Target, the N-terminal domain-containing HsdR protein of a type I restriction enzyme from a Bacteroidales bacterium: MNNFPALNFPTFDFSLEQHQQQWYIFDIIRKKKILLTPEEWVRQHLIRFLIDYLNYPISLIQVEYGINIKQKQFRIDVAAFSRLSMPLLLCECKAPTIKLSPKTIGQAAMYNLHQQAPYLLITNGLTHYCSHYDGQQWHTLKEIPDFEKIGID

Starting design, a 63-residue minibinder: MKEESFPFYYKGKEIDGGDVINLIYKKLGADKYKDDPEKFQEKVDNLDLHIFFNLFVKEVKKR

Here is the predicted structure of the unmutated complex.
């Protein structure tokens, strides 16, 4: 029982723990308890969905993935890599109360000039926007792609 | 009236989000900011998409 609403993702068996009136969730990528916020609730659902429903290998998913651009450090919310260890899917998670817009993908799109991932995803847990770069243009996808279709690189 | 969210509409037609991304990259000069992503993000954040799209609508081709 908690205040975290149902999302437009399947339900998952999370390990939740409460300490001093704050909720924590076990992150299976980082292997530690993380303070549960509305955005973290979205992020943890996305991680589990990628693994359990879309066949992304857990070893090819990074959370808070650090990149350096001209001696400045930036972090990508969730990044999935191909079996050739190339960036494949860059994801940005927002709290469910945040509306998705083209402006919310700007940071992820800029990271893509350096990372060259062919797929971008933005989600607030209720709406998911996914896009694919075909070598010339970006195209909106109807669904988040299964790793078996795109993970070979 | 409606906020800048997906899907976008201009003059009653739905505009594909990929076309918006392509136009943003092309007209804001994303290549010029690849070493300064915070500045590119600032330009995107300050973008009025209805004004921007109106200025460049003929470059957005129907799919």
């Amino acid at each position: 029982m908690n205040n975290f609403p149902a999302l437009n993702f399947p339900t998952f068996d999370f390990s939740l723990e409460q300490h001093q009136q704050q909720w924590y969730i076990f992150d299976i990528i980082r292997k530690k308890k993380i303070l549960l916020t509305p955005e973290e609730w979205v992020r943890q659902h996305l991680i589990r969905f990628l693994i359990d429903y879309l066949n992304y290998p857990i070893s090819l998913i990074q959370v808070e993935y650090g990149i350096n651009i001209k001696q400045k450090q930036f972090r990508i919310d969730v990044a999935a890599f191909s079996r050739l260890s190339m960036p494949l899917l860059l994801c940005e998670c927002k709290a469910p109360t945040i509306k998705l817009s083209p402006k919310t993908i700007g940071q992820a799109a800029m990271y893509n000039l350096h990372q060259q991932a062919p797929y971008l995803l933005i989600t607030n847990g209720l709406t998911h926007y996914c896009s694919h770069y075909d070598g010339q243009q970006w195209h909106t996808l109807k669904e988040i792609p299964d790793f078996e279709k795109i993970g070979i690189d | 009236m409606k906020e800048e969210s997906f899907p976008f509409y201009y003059k009653g037609k739905e505009i594909d989000g990929g076309d918006v991304i392509n136009l943003i990259y092309k007209k804001l000069g994303a290549d010029k900011y690849k070493d300064d992503p915070e500045k590119f993000q600032e330009k995107v954040d300050n973008l009025d998409l209805h004004i921007f799209f109106n200025l460049f609508v003929k470059e957005v081709k129907k799919r």

The site took in the target's helical stretch from Pro102 to His114, strand residues including His128, Tyr129 and Trp138, and a neighbouring patch around Phe9, Phe49 and Ile144. All structures and binding effects here were computed, and only experiments could confirm them. Each round edited the best design so far, the baseline. The starting design could not be placed reliably on the target.

## Round 1: E3Q/F6Y

The edits fell on binder loop residues Glu3 and Phe6, whose contacts were unknown. With both made, predicted binding was comparable, and the baseline stayed. Removing a charge and adding a hydroxyl left the placement just as uncertain.

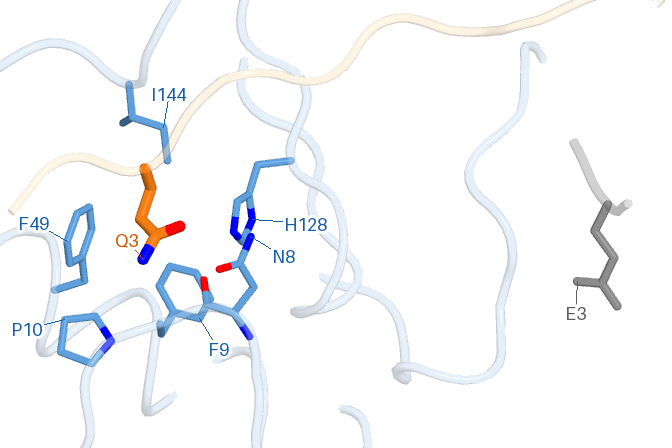
E3Q near target Phe9, Phe49, His128 and Ile144, with the old binder laid onto the new pose (old side chain gray, new orange, target blue). In every panel, a dashed line is a polar contact in that particular model; the text follows the consensus of the predictions, so the two can differ.

## Round 2: F8N

Phe8, in the binder's first strand, also had no assignable partners. Binding-wise, the F8N variant was predicted to be impaired, and it was dropped. Losing a large hydrophobic ring may have mattered, but no dependable pose showed how.

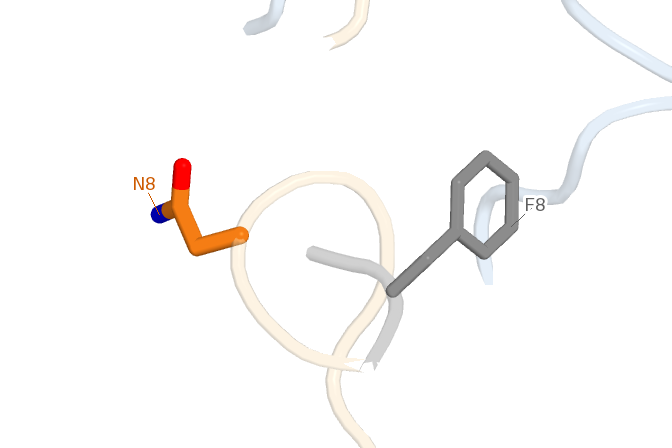
F8N, with the old binder laid onto the new pose and no target residue close enough to draw.

## Round 3: I15L

Ile15 lay in the binder's second strand, its contacts likewise undefined. I15L rendered the binder more potent in the prediction and entered the baseline. The complex now had a credible pose, though Leu15 made no lasting target contact, so the effect was probably indirect.

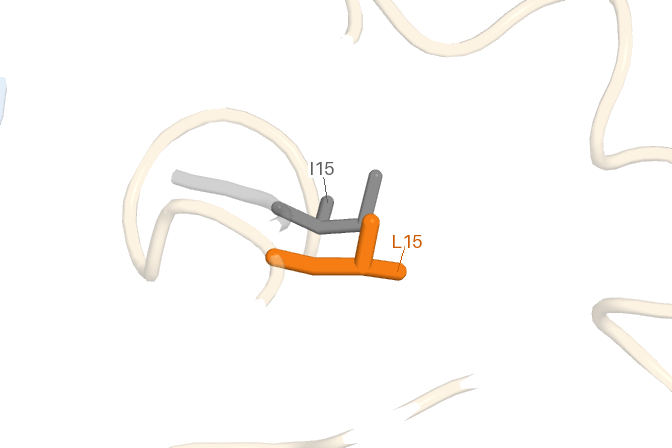
I15L, with no target residue close enough to draw.

## Round 4: P7K/Q41D

Binder loop residue Pro7 had no regular partner, while Gln41 in helix 2 rested against target Gln107. The variant was predicted to bind less strongly than the baseline and was discarded. Its placement became uncertain, and neither edit could be singled out.

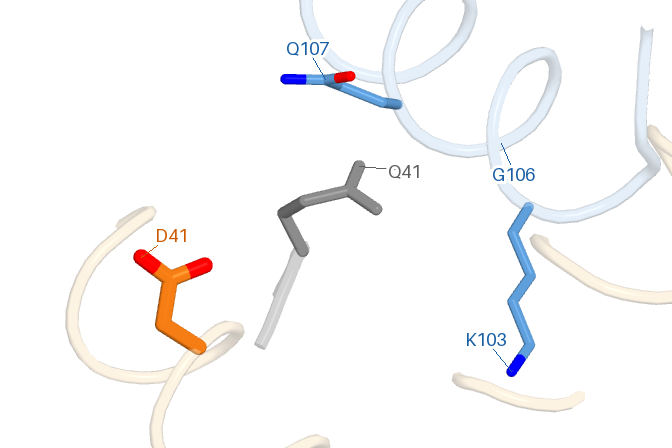
Q41D near target Lys103, Gly106 and Gln107, with the variant laid onto the earlier pose.

## Round 5: N22Y/F40N

Asn22 in binder helix 1 touched target Gln137 and hydrogen-bonded to the Trp138 backbone; Phe40 in helix 2 lay against target Met110. Predicted affinity was flagged as sharply down, and the pair was rejected. No reliable pose remained. Crowding a small polar site, stripping a hydrophobic contact, or both could have been responsible.

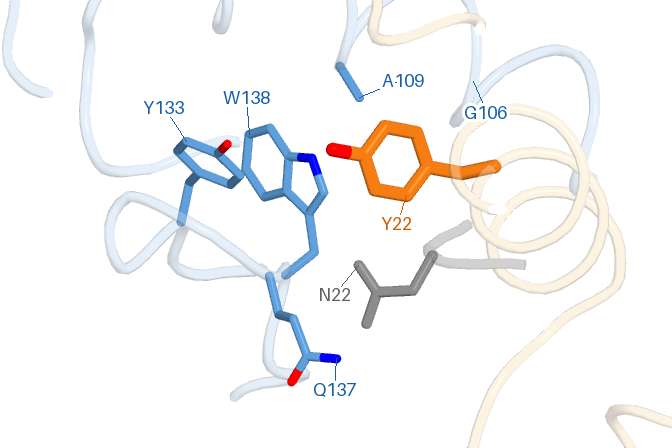
N22Y near target Ala109, Gln137 and Trp138, with the variant laid onto the earlier pose.

## Round 6: Q41D/H50D

Binder Gln41, beside target Gln107, was changed along with His50, a helix 3 residue without steady target contact. The pair appeared to improve modelled binding greatly and became part of the baseline.

Asp41 kept the Gln107 contact and added a hydrogen bond involving backbone; Asp50 stayed unengaged. Binder Ile21, Asn22 and Lys34 gained contacts with target Ala109, Trp138 and His114, respectively, while Tyr25 lost a hydrogen bond to target Ala109 and Leu49 left target Pro102. Extra negative charge may have suited the region around target Lys103, but Q41D had also been in round 4's losing pair and could not be credited alone.

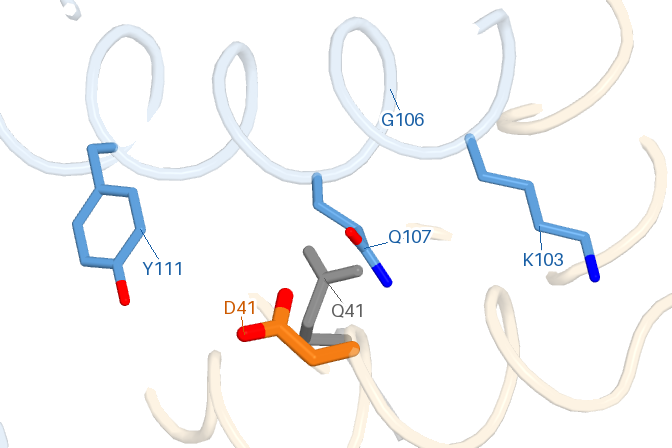
Q41D near target Lys103, Gly106, Gln107 and Tyr111.

## Round 7: D41E/L49F

Binder Asp41 engaged target Gln107, and Leu49 in helix 3 leaned on target Lys103. With both enlarged, expected binding was far poorer, so neither edit was kept. Phe49 of the binder still met Lys103, but Glu41 disengaged, Phe40 left target Gln107, and Lys34 left target His114. The extra bulk at either position may have displaced helix 2.

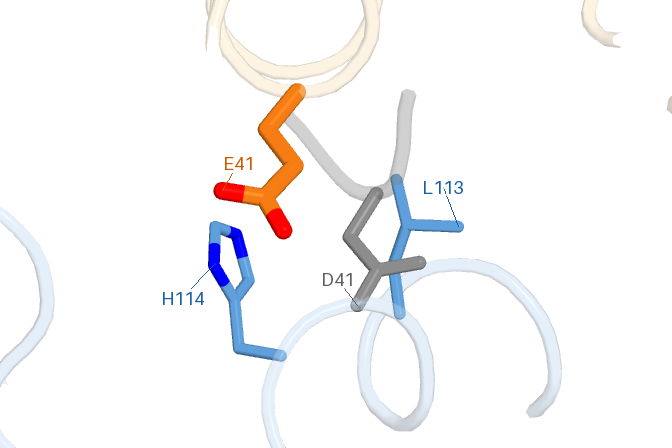
D41E with target Leu113 and His114, the old binder laid onto the new pose.

## Round 8: F6T/I24M

Binder Phe6 lay against target Thr127 and Tyr129, while Ile24 in helix 1 grazed target Pro102. Binding-wise, the variant was predicted to be improved, and both edits were carried forward.

Thr6 kept the Thr127 contact and formed a backbone-to-backbone hydrogen bond with target His128. Met24 brushed target Pro102, Lys103 and Gly106. Binder Tyr25 gained contact with target Met110, while Phe40 lost Gln107. Threonine's preference for extended backbones may have helped, as may methionine's reach.

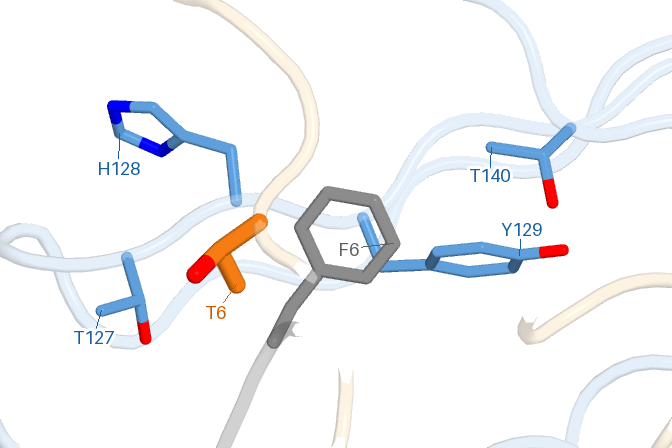
F6T near target Thr127, His128, Tyr129 and Thr140.

## Round 9: V44E/D45Y

In binder helix 2, Val44 touched target Lys103 and Gln107, Asp45 hydrogen-bonded to Gln107, and both had hydrogen bonds to Lys103 involving backbone. V44E/D45Y rendered the binder far less potent in the prediction and was abandoned. The pose became unreliable, suggesting that this close-fitting spot could not take one or both larger side chains.

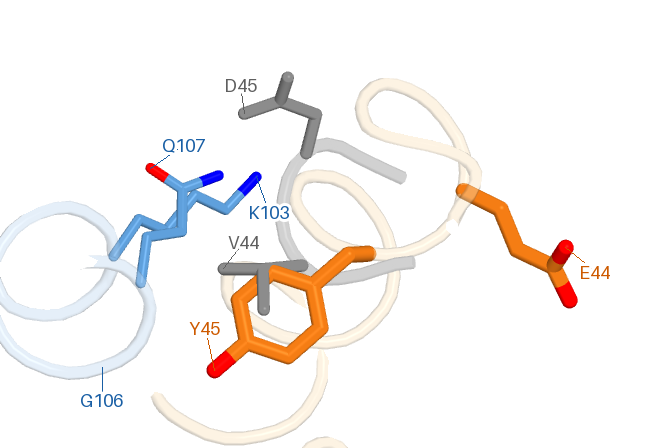
V44E/D45Y near target Lys103, Gly106 and Gln107, with the variant laid onto the earlier pose.

## Round 10: E3L/K27L

Binder Glu3 sat against target Phe49 and His128; Lys27 in helix 1 had no persistent partner. The variant was predicted to bind more strongly than the baseline and replaced it.

Leu3 kept both contacts, added target Phe9 and Ile144, and paired its backbone with that of Ile144. Binder Met1 also reached target Tyr53. Leucine plausibly suited this greasy patch better than a carboxylate did. Leu27 stayed off the target, though an indirect contribution remained possible.

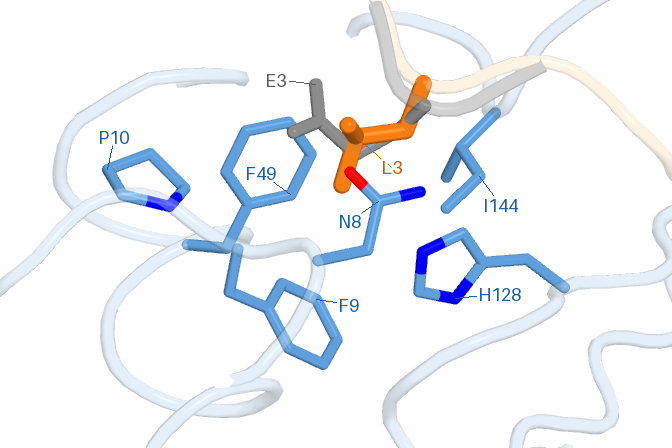
E3L near target Phe9, Phe49, His128 and Ile144.

## Round 11: N22W/Y25L

Binder Asn22 engaged target Gln137 and Trp138. Tyr25, on the same helix, covered target Gly106, Ala109, Met110 and Leu113, hydrogen-bonding to the Gly106 and Met110 backbones. Predicted affinity was flagged as down, and the baseline stood.

Trp22 held no steady contact, Leu25 kept only Ala109, and contacts shifted elsewhere. Leucine lacks tyrosine's hydroxyl and broad ring, and tryptophan may have been too large, so either edit could have hurt.

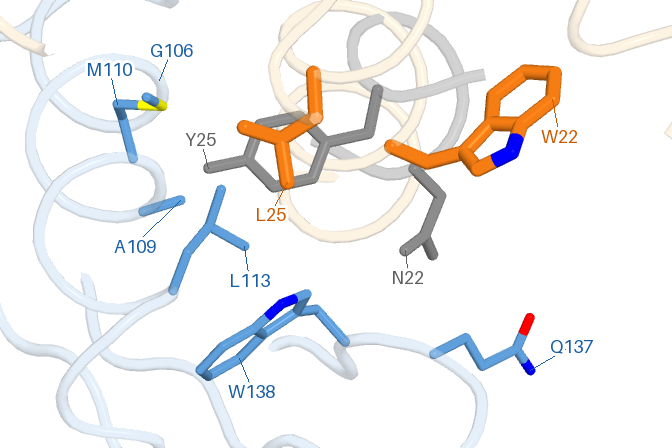
N22W/Y25L near target Gly106, Ala109, Met110, Leu113, Gln137 and Trp138.

## Round 12: F40I

Binder Phe40 rested on target Met110. F40I appeared to impair modelled binding severely and was not retained.

Ile40 touched both Met110 and Tyr111 of the target. However, binder Tyr25 lost its hydrogen bonds to target Gly106 and Met110, bonding instead to Ala109 and Trp138. The phenyl ring probably helped hold Tyr25 in position, a job that neither branched isoleucine nor the asparagine of round 5 would be expected to do well.

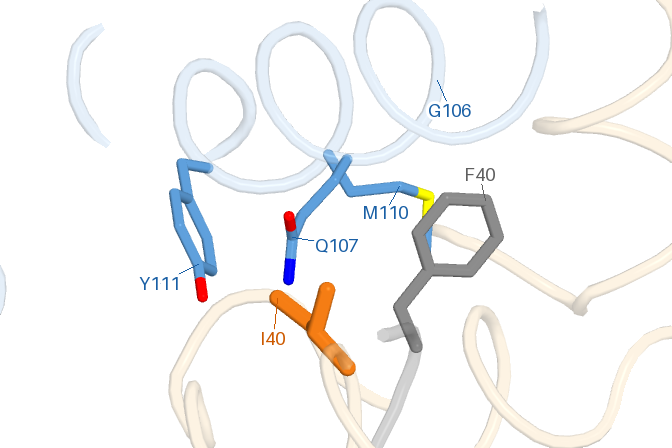
F40I near target Gly106, Gln107, Met110 and Tyr111.

## Round 13: N54K

Asn54 in binder helix 3 had no regular target contact. With N54K made, expected binding was comparable, and the baseline was unchanged. Lys54 also found no partner, which probably left its charge with little to do.

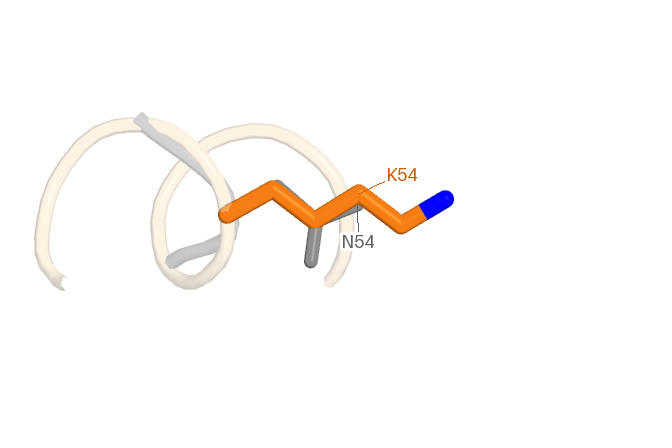
N54K, with no target residue close enough to draw.

## Round 14: L3E/T6F

These edits restored two starting residues. Binder Leu3 occupied the target's Phe9 patch, and Thr6 engaged target Thr127 and His128. Binding-wise, the variant was predicted to be impaired, and it was set aside.

Glu3 hydrogen-bonded to His128 but lost Phe9 and the backbone bond to Ile144. Phe6 kept both of Thr6's interactions, so the His128 backbone bond did not require threonine. Position 3 looked the likelier cause.

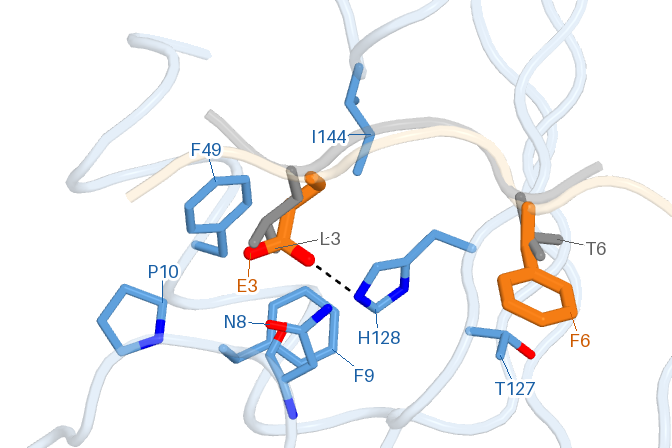
L3E/T6F near target Phe9, Phe49, Thr127, His128 and Ile144.

## Round 15: P7K

Binder Pro7, still without a steady partner, was now edited alone. P7K rendered the binder neither more nor less potent in the prediction and was not adopted. Lys7 stayed clear of the target, and binder Lys34 gained contact with target Met110 to no evident benefit.

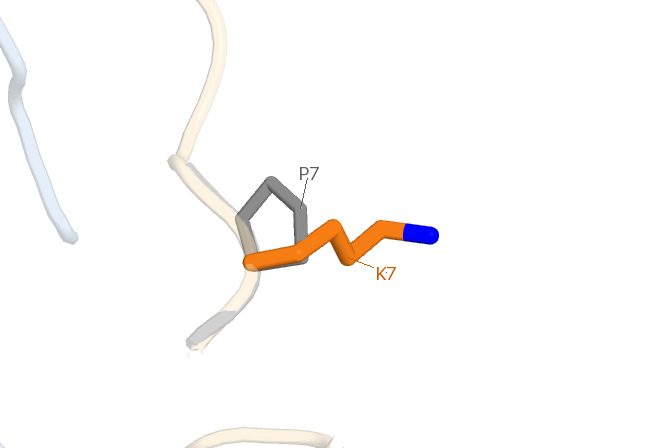
P7K, with no target residue close enough to draw.

## Round 16: L3E/P7K

Binder Leu3, in its hydrophobic patch, was edited together with the unengaged Pro7. The variant was predicted to bind less strongly than the baseline and was dropped.

Glu3 kept target Phe49 and His128 and hydrogen-bonded to Asn8, but lost Phe9 and Ile144; Lys7 made no lasting contact. Since P7K alone had been neutral, L3E most likely caused the decline, a polar bond failing to replace hydrophobic burial.

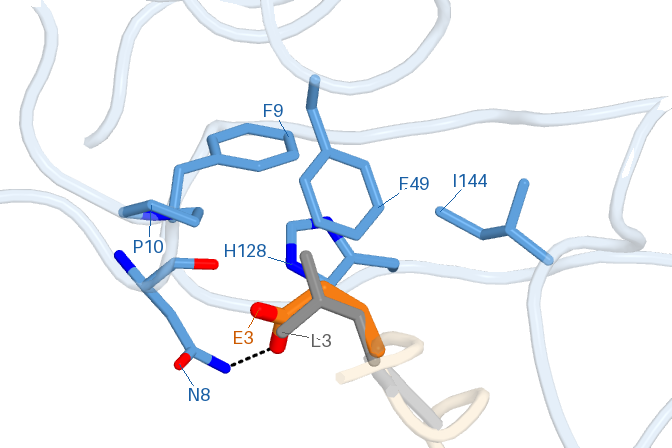
L3E near target Asn8, Phe9, Phe49, His128 and Ile144.

## Final design

The best design came from round 10 and carried E3L, F6T, I15L, I24M, K27L, Q41D and H50D. It had a well-defined modelled interface and far better predicted binding than the start.

Final sequence: MKLESTPFYYKGKELDGGDVINLMYKLLGADKYKDDPEKFDEKVDNLDLDIFFNLFVKEVKKR

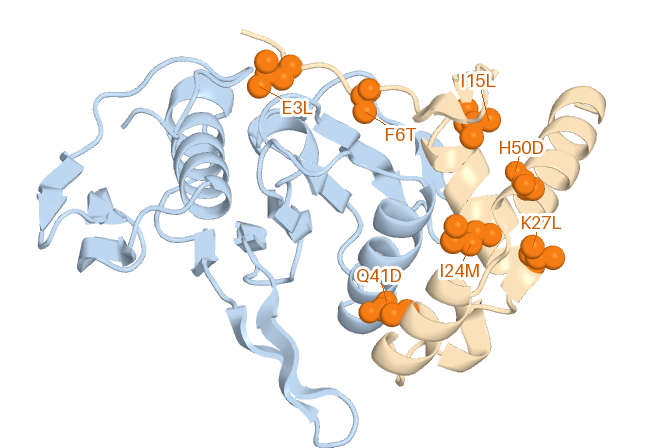
The final complex, with the target pale blue, the binder pale orange and side chains differing from the start as orange spheres.

## What the target wants

The predictions favored a hydrophobic leucine at binder position 3, among target Phe9, Phe49, His128 and Ile144, with the binder's N-terminal backbone hydrogen-bonded to Ile144 and His128. Binder Phe8 covered target Leu100, Ile105 and Tyr129, which may explain why asparagine fared worse there.

Along the target helix, they favored aromatics at binder positions 25 and 40: tyrosine to bond to the Gly106 and Met110 backbones, and phenylalanine against Met110. Compact residues were preferred at the polar contacts, with binder Asn22 at target Trp138, and binder Asp41, Val44 and Asp45 around target Lys103 and Gln107, though all four were tested only in paired edits.

The changes to avoid were glutamate at position 3, loss of the rings at 8, 25 or 40, and added bulk at 22, 41, 44 or 45. Lysine at 7 or 54 brought no predicted gain, while I15L suggested that a residue off the interface could still matter.